The target is a Nif11 domain-containing protein from Cyanophyceae: MTREQRWSHLSQLERKFYRNAIERYENILQMIEDVPKIAIRYNLSVEEVERAKNYVIGSGYKYNLVPDIDIAEAWERLSLGEGNDIDEILLRHEVLESELVVNQGMEQPVAHQIANQQYPWGERLSESRRKYD

The starting binder is an antibody Fv: VH: EVQLLESGGGLVQPGGSLRLSCAASGIINDNGRAMYWVRQAPGKGLEWIGSILGYRRTKTYYADSAKGRFTISRDNSKNTLYLQMNSLRAEDTAVYYCARDLDSYSDALALWGQGTLVTVSS VL: DIQMTQSPSSLSASVGDRVTITCQASESVDDNYLAWYQQKPGKAPKLLIYRASSLKSGVPSRFSGSGSGTDFTLTISSLQPEDFATYYCQQYDDDSDGGPTFGGGTKVEIK

The two are predicted to dock like this:
């Protein structure tokens, strides 16, 4: 999948707005050592982490996903061995969501709701920011 | 099947304020796709009022007719889009629609709410 | 901002007629970023055509869109009684300054 195809579902304005996040996603997709490093640290299989990465970062238009700068920053920290507890929640959320969507054929919004019940990354991120804003 | 539902319309005096809401029915992942407010005065055409891009980090755009008076925001915990209207004038009388792109097959406004009527009158 | 000038403002036609509605932009619009909507009284607009010529799923094949640059056309090849409505073009080319803009509308009456 090319960069152009991955983001083909976004309007011109949306691609301009998300340009920084897109660039960081494309840089993350070029990493080769992040997956095994994350797998070891969080006691996940290489398959699970690779599926999660390809799903959340690499799929774009295929599952109508929008690039998210907060996800990019979280994955970058995870790739450096510097992930915090909220970054771990994201990782486990995407491992579960990608299992439901990719392997079980579940519709993305439904899978997201299930994953969010167990790993509420968005809520945890928002709570963290309200405390320090 | 997802539907958009506007609410909060009604009668307001010139100079008054009103907040409109737009909520989705059904299961939808608000993925930060663009959302739009479009209005239509009685017997007139469609007029874009403003847009919001993003989910947590957002940017808003406004038509000249709305700048400085109207504010678009969203509450992600409620999956709800808002239009705060201040300093209302008679010419703001219109049906207000929220709209968005639905999926990856079209990038035009495929999903519209039913609209909510705002009447600005003495 | 790109202004859209739509013509005619209204027309009357018989069932079976070919109807042509035009839309002219004040600046060039990428032909991928022009839409056509149908609106019936008391209802929200309904998307017919996106990216100038792509037919939205479920829209009858008698509707077609064409054009590029500044000149765009909506055609109804054989007008039906249910096509009584007002039709709007809309540009959504985000490379221009300003937001999406709509044409003034064309009211189609069946006679």
């Amino acid at each position: 999948m090319t960069r152009e195809q991955r983001w083909s579902h976004l309007s011109q304005l949306e691609r301009k707005f998300y340009r920084n996040a897109i660039e960081r996603y494309e840089n993350i997709l070029q990493m080769i050592e992040d997956v095994p490093k994350i797998a070891i640290r969080y006691n996940l299989s290489v398959e699970e982490v690779e599926r999660a990465k390809n799903y959340v970062i690499g799929s774009g238009y295929k599952y109508n996903l929008v690039p998210d700068i907060d996800i990019a920053e979280a994955w970058e920290r995870l790739s450096l061995g510097e992930g915090n507890d909220i970054d771990e929640i994201l990782l486990r959320h995407e491992v579960l969501e990608s299992e439901l969507v990719v392997n079980q054929g579940m519709e993305q919004p439904v899978a997201h709701q299930i994953a969010n019940q167990q790993y509420p990354w968005g809520e945890r991120l928002s709570e963290s920011r309200r405390k320090y804003d | 099947e997802v539907q958009l539902l506007e609410s909060g319309g009604g009668l307001v005096q010139p100079g008054g304020s009103l907040r409109l809401s737009c909520a989705a029915s059904g299961i939808i992942n608000d993925n930060g796709r663009a959302m739009y407010w479009v209005r239509q005065a009685p017997g007139k055409g469609l007029e874009w009022i403003g847009s919001i891009l993003g989910y947590r980090r957002t940017k808003t755009y406004y038509a000249d007719s709305a700048k400085g008076r109207f504010t678009i925001s969203r509450d992600n915990s409620k999956n709800t889009l808002y239009l705060q209207m201040n300093s209302l004038r008679a010419e703001d009388t219109a049906v207000y629609y929220c709209a968005r792109d639905l999926d990856s097959y079209s990038d035009a406004l495929a999903l519209w709410g039913q609209g909510t009527l705002v009447t600005v009158s003495s | 901002d790109i202004q859209m000038t739509q013509s005619p403002s209204s027309l009357s036609a018989s069932v079976g007629d070919r109807v042509t509605i035009t839309c002219q932009a004040s600046e060039s619009v990428d032909d991928n970023y022009l839409a056509w909507y149908q609106q019936k009284p008391g209802k929200a607009p309904k998307l017919l055509i996106y990216r100038a010529s792509s037919l939205k799923s479920g829209v009858p094949s008698r509707f077609s869109g064409s054009g590029s640059g500044t000149d765009f056309t909506l055609t109804i090849s054989s007008l039906q009684p249910e096509d009584f409505a007002t039709y709007y073009c809309q540009q959504y080319d985000d490379d221009s300054d300003g937001g999406p803009t709509f044409g003034g509308g064309t009211k189609v009456e069946i006679k």

Binder residues carry H: (heavy chain) or L: (light chain), and target residues have no prefix. Numbering runs sequentially along each chain.

The site centres on the target helix from Gln12 to Tyr18. H:Arg33 and H:Ala34 meet Glu14, H:Leu53 rests against Leu13 and Phe17, and the light chain reaches Gln12. To one side, H:Arg56 forms salt bridges with Asp68 and Asp70. All structures and binding changes here are computed, not measured.

## Mutant 1

Problem: How is binding affected by H:Leu53 to Val?

Solution: Positively, in the prediction, and this mutant becomes the baseline. The shorter CDR-H2 side chain keeps Leu13 and Phe17 and adds Glu14, perhaps letting the helix sit closer. H:Asp107 gains a hydrogen bond to the Gln12 backbone, though light-chain bonds to Gln12 and Arg15 disappear.

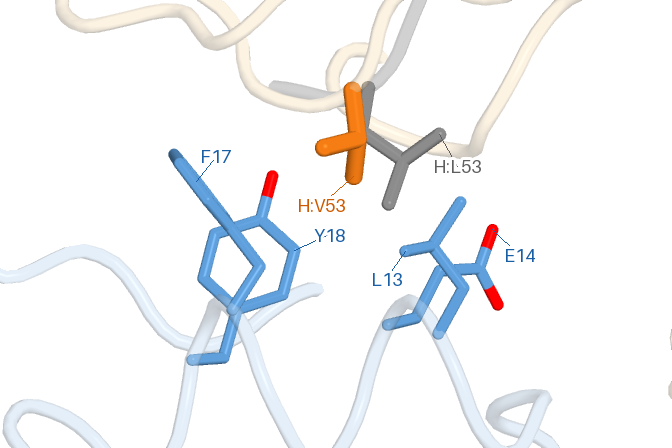
H:Leu53 to Val, with the old side chain gray, the new one orange, and target residues Leu13, Glu14, Phe17 and Tyr18 blue. Dashes in these pictures mark polar contacts in a single prediction; the description keeps to bonds found in a majority of the models.

## Mutant 2

Problem: With H:Asn29 to Arg, H:Gly32 to Leu and H:Arg56 to Tyr, does the binder hold on as well?

Solution: No, it is predicted to hold on far less well. Tyrosine touches Trp121 but cannot replace the salt bridges to Asp68 and Asp70. In CDR-H1, H:Arg29 meets Gln108, while H:Leu32 loses the backbone hydrogen bond to Tyr18. The whole binder shifts.

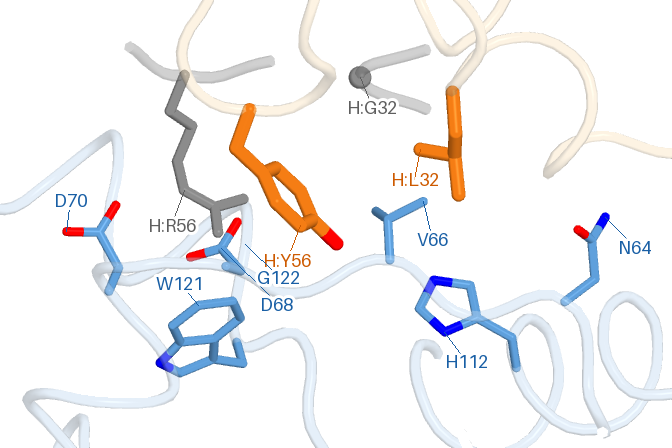
H:Arg56 to Tyr and H:Gly32 to Leu, with Val66, Asp68, Asp70 and Trp121.

## Mutant 3

Problem: After H:Arg33 to Ile, H:Arg56 to His and L:Tyr92 to Ile, does the binder attach better?

Solution: No, modelled attachment is much weaker. Both heavy-chain replacements keep some packing, but the salt bridges to Glu14, Asp68 and Asp70 vanish, a likely cost on this acidic surface. L:Ile92 also gives up the backbone bond to Gln12.

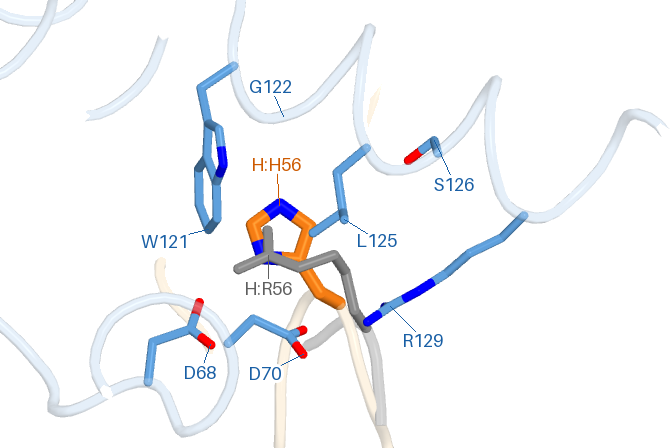
H:Arg56 to His, with Asp68, Asp70, Trp121 and Leu125.

## Mutant 4

Problem: What does H:Ala34 to Asn do to affinity?

Solution: It sharply reduces predicted affinity. Alanine lies against Glu14 and hydrogen-bonds to it through the backbone. The mutant cannot be placed reliably on the target, suggesting that this CDR-H1 position has little room for a larger side chain.

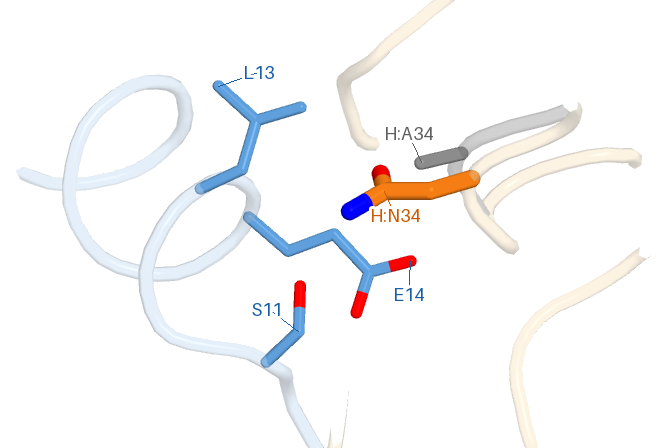
H:Ala34 to Asn, laid onto the baseline pose, with Ser11, Leu13 and Glu14.

## Mutant 5

Problem: How is binding affected by H:Asp103 to Pro, H:Ser106 to Pro and L:Asp94 to Leu?

Solution: Predicted binding improves, and all three substitutions join the baseline. H:Pro103 settles against Asn64, while H:Pro106 skims the loop from Ser8 to Ser11. L:Leu94 adds contact with Leu13 and Lys16 and a backbone bond to Gln12. The prolines may stiffen CDR-H3, but this mutant alone cannot apportion credit.

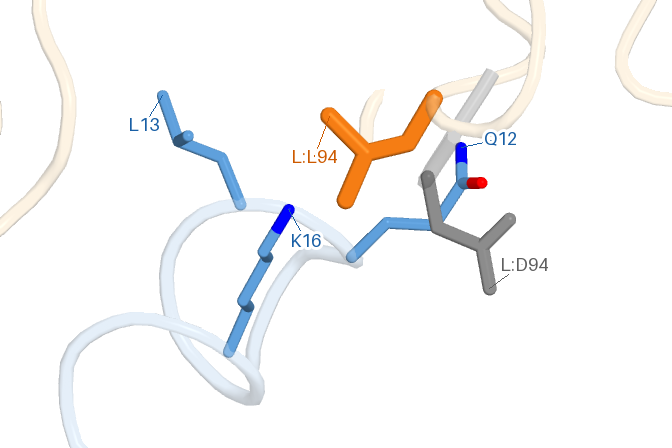
L:Asp94 to Leu, with Gln12, Leu13 and Lys16.

## Mutant 6

Problem: With H:Asp101 to Glu, H:Pro103 to Lys and H:Pro106 to Ser, does the binder keep its grip?

Solution: No, its computed grip is far weaker. H:Glu101 hydrogen-bonds to Ser11 but remains near the like-charged Glu14. H:Lys103 trades Asn64 for His9 and brings positive charge close to Arg15. Repulsion and a looser loop may both contribute.

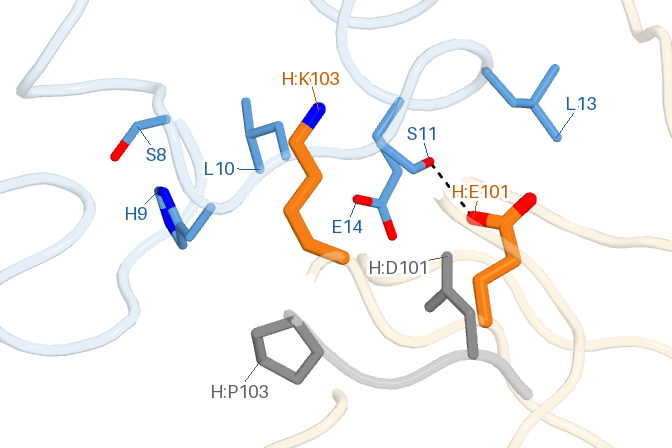
H:Pro103 to Lys and H:Asp101 to Glu, with the baseline laid onto the new pose, beside His9, Ser11 and Glu14.

## Mutant 7

Problem: Does the binder attach better after H:Gly32 to Leu, H:Val53 to Trp and H:Arg56 to Val?

Solution: No, it is expected to attach far less well. No dependable pose emerges, so the new contacts are unknown. Plausibly, the two bulkier residues crowd the helix near Phe17 and Tyr18, while valine cannot pair with Asp68 and Asp70.

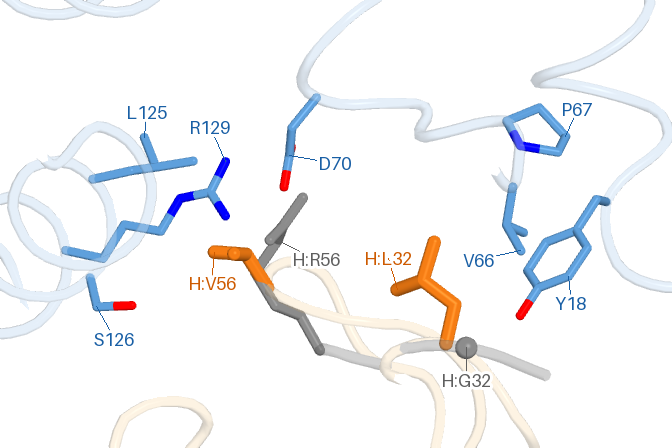
H:Arg56 to Val and H:Gly32 to Leu, with Tyr18, Val66, Asp70 and Arg129.

## Mutant 8

Problem: What do H:Gly54 to Asp, H:Arg57 to Leu and H:Asp107 to Trp do to affinity?

Solution: They greatly reduce modelled affinity. In the baseline, H:Gly54 grazes Phe17 and Tyr18, H:Arg57 lies near Arg129, and H:Asp107 hydrogen-bonds to Gln12. The mutant's placement is uncertain, but charge beside the aromatic rings or bulk beside Gln12 could be responsible.

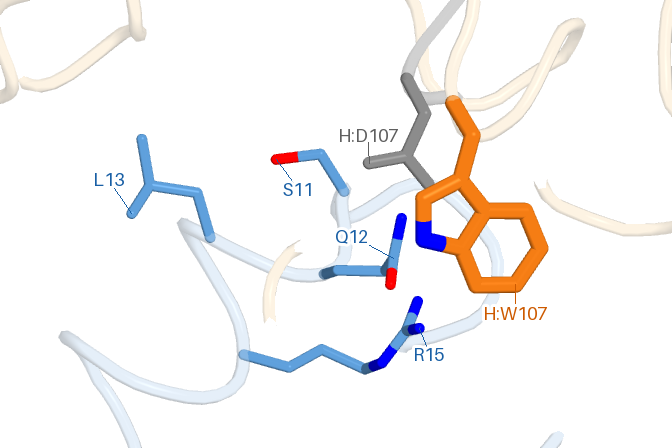
H:Asp107 to Trp, laid onto the baseline pose, with Ser11, Gln12 and Arg15.

## Mutant 9

Problem: How does binding respond to H:Asn29 to Arg, H:Asp107 to Glu and L:Tyr33 to Lys?

Solution: Negatively, by prediction. H:Arg29 swaps a hydrogen bond to Gln108 for a salt bridge to the target's Glu107, and L:Lys33 bonds to Gln12. However, H:Glu107 loses its hold on the Gln12 side chain, and L:Tyr92 loses its bond to that residue. The new polar contacts apparently fail to compensate.

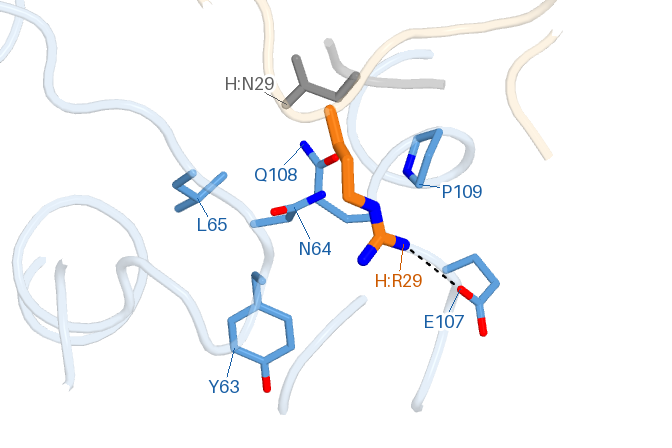
H:Asn29 to Arg, with the target's Glu107, Gln108 and Pro109.

## Mutant 10

Problem: With H:Asp101 to His, H:Pro103 to Gly and L:Tyr92 to Asp, does the binder hold on as well?

Solution: Yes, about as well in the model, and the baseline stays. Histidine removes a negative charge near Glu14 and touches Ser11, while the other two substitutions loosen contact with Asn64 and Gln12. Gains and losses may cancel.

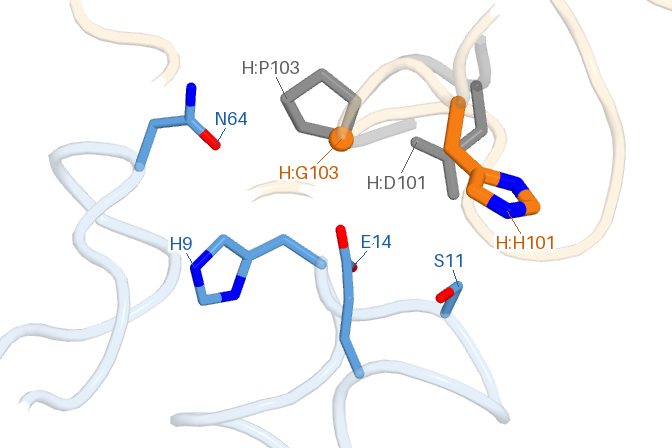
H:Asp101 to His and H:Pro103 to Gly, with His9, Ser11, Glu14 and Asn64.

## Mutant 11

Problem: After L:Leu94 to Asp, does the binder attach better?

Solution: No, predicted attachment is about as before, and leucine stays. Aspartate only brushes Gln12 and Lys16, giving up leucine's packing and backbone bond. Those contacts evidently add little, which points to the prolines as the source of mutant 5's gain.

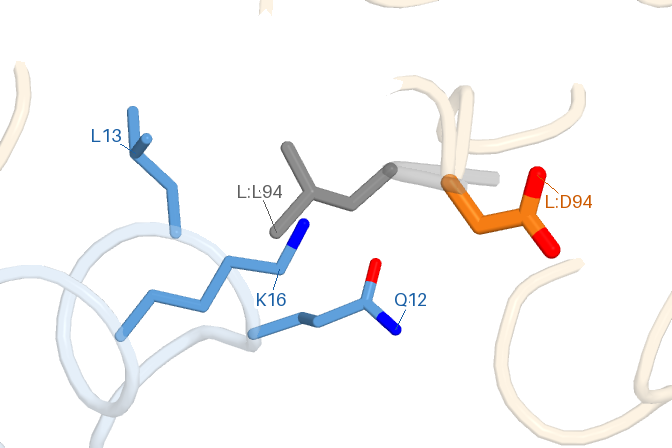
L:Leu94 to Asp, with Gln12, Leu13 and Lys16.

## Mutant 12

Problem: What does H:Pro106 to Ser do to affinity?

Solution: It reduces computed affinity. Proline has only glancing contact with the target and serine has no lasting contact, so direct packing explains little. Hydrogen bonds from H:Asn29 to Gln108 and L:Tyr92 to Gln12 disappear. Proline may help indirectly by shaping CDR-H3.

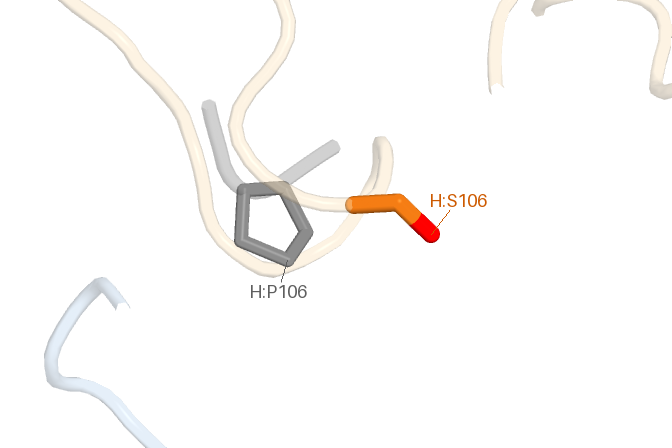
H:Pro106 to Ser, with the baseline laid onto the new pose and no target residue near enough to draw.

## Mutant 13

Problem: How is binding affected by H:Pro103 to Thr, H:Pro106 to Gln and H:Asp107 to Phe?

Solution: Very negatively, in the prediction. Phenylalanine lies against Gln12 and Leu13 but cannot make aspartate's hydrogen bonds. H:Thr103 leaves Asn64 and, like H:Gln106, merely grazes Ser11. CDR-H3 probably loses both rigidity and a polar anchor.

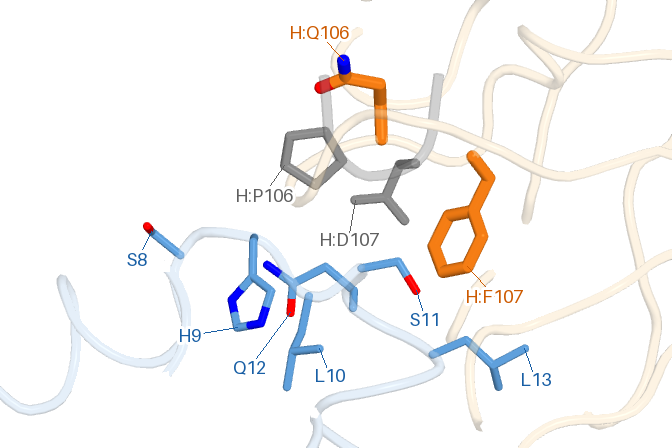
H:Asp107 to Phe and H:Pro106 to Gln, with Ser11, Gln12 and Leu13.

## Mutant 14

Problem: With H:Ala34 to Glu, H:Gly54 to Asp and H:Thr58 to Arg, does the binder hold on as well?

Solution: No, its expected hold is far weaker. No trustworthy pose is found. All three substitutions enlarge residues facing the central helix, and H:Glu34 would put an acid beside Glu14, so crowding and repulsion are plausible causes.

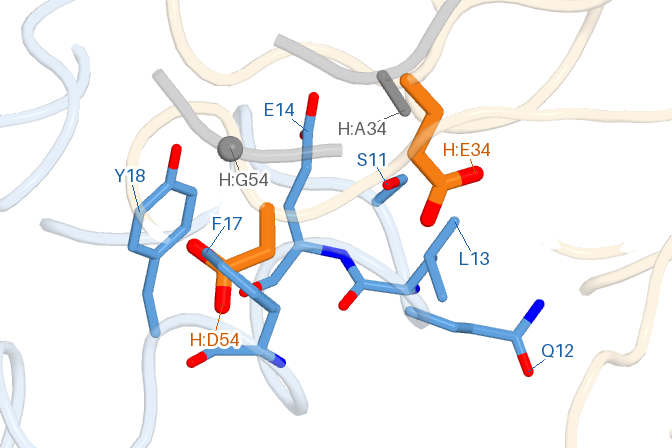
H:Ala34 to Glu and H:Gly54 to Asp, laid onto the baseline pose, with Glu14, Phe17 and Tyr18.

## Mutant 15

Problem: Does the binder attach better after L:Tyr33 to Asn?

Solution: No, modelled attachment is about the same, and tyrosine stays. This CDR-L1 position exchanges packing against Gln12 for a hydrogen bond to it, while L:Leu94 loses its own bond there. Either kind of contact seems acceptable.

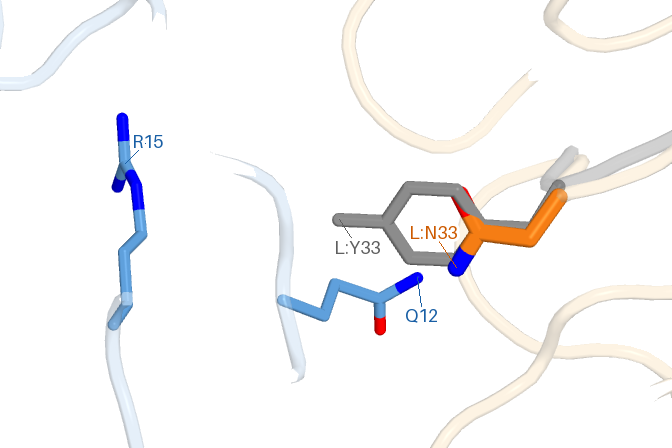
L:Tyr33 to Asn, with Gln12 and Arg15.

## Mutant 16

Problem: What do H:Ile27 to Ser, H:Pro103 to Leu and L:Leu94 to Tyr do to affinity?

Solution: They lower predicted affinity. Serine gives up isoleucine's hydrophobic contact with Pro109 and Val110. H:Leu103 keeps Asn64 and adds His9, while L:Tyr94 keeps Leu13 but loses Lys16. The missing isoleucine is a reasonable suspect, though it is not tested alone.

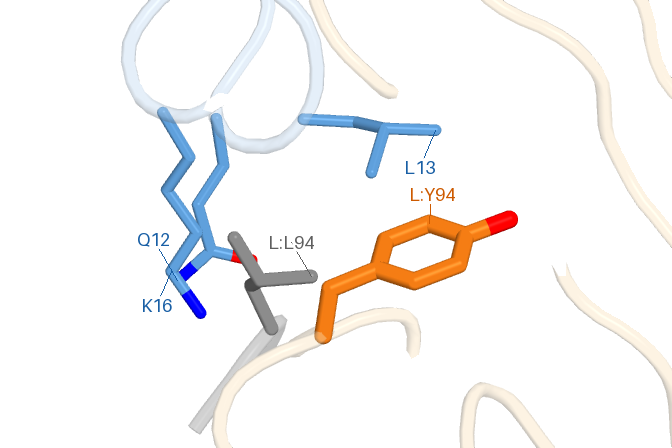
L:Leu94 to Tyr, with Gln12, Leu13 and Lys16.

## What the target wants

The best design is mutant 5, predicted to bind far better than the start. It carries H:Leu53 to Val, H:Asp103 to Pro, H:Ser106 to Pro and L:Asp94 to Leu.

Its sequence is: VH: EVQLLESGGGLVQPGGSLRLSCAASGIINDNGRAMYWVRQAPGKGLEWIGSIVGYRRTKTYYADSAKGRFTISRDNSKNTLYLQMNSLRAEDTAVYYCARDLPSYPDALALWGQGTLVTVSS VL: DIQMTQSPSSLSASVGDRVTITCQASESVDDNYLAWYQQKPGKAPKLLIYRASSLKSGVPSRFSGSGSGTDFTLTISSLQPEDFATYYCQQYDLDSDGGPTFGGGTKVEIK

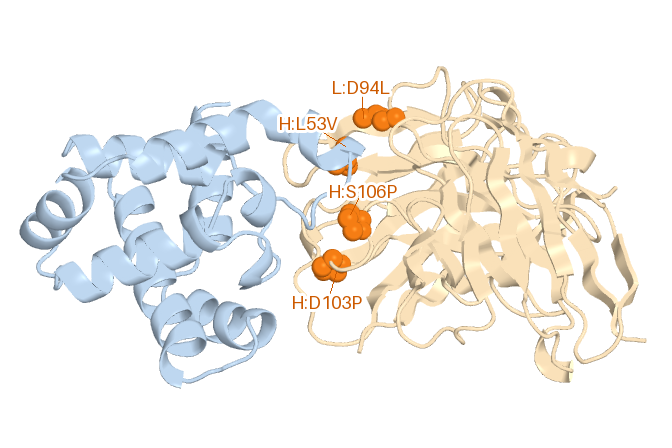
The final complex, with the target pale blue, the binder pale orange, and side chains that differ from the start as orange spheres.

The predictions favor compact residues against the central helix and a constrained CDR-H3. Single substitutions support H:Ala34 at Glu14, H:Val53 across Leu13 and Phe17, and H:Pro106, despite its scant contact.

On the less direct evidence of combined substitutions, they also favor positive charges at H:Arg33 and H:Arg56 to meet Glu14, Asp68 and Asp70, a short hydrogen-bonding side chain at H:Asp107 for Gln12, a hydrophobic H:Ile27 on Pro109 and Val110, and the small H:Gly32 and H:Gly54 near Tyr18. L:Tyr33 and L:Leu94 each tolerate a smaller polar replacement.

The changes to avoid, by these predictions, are adding bulk or negative charge beside Glu14, Phe17 and Tyr18, and removing the arginines that pair with the target's acids.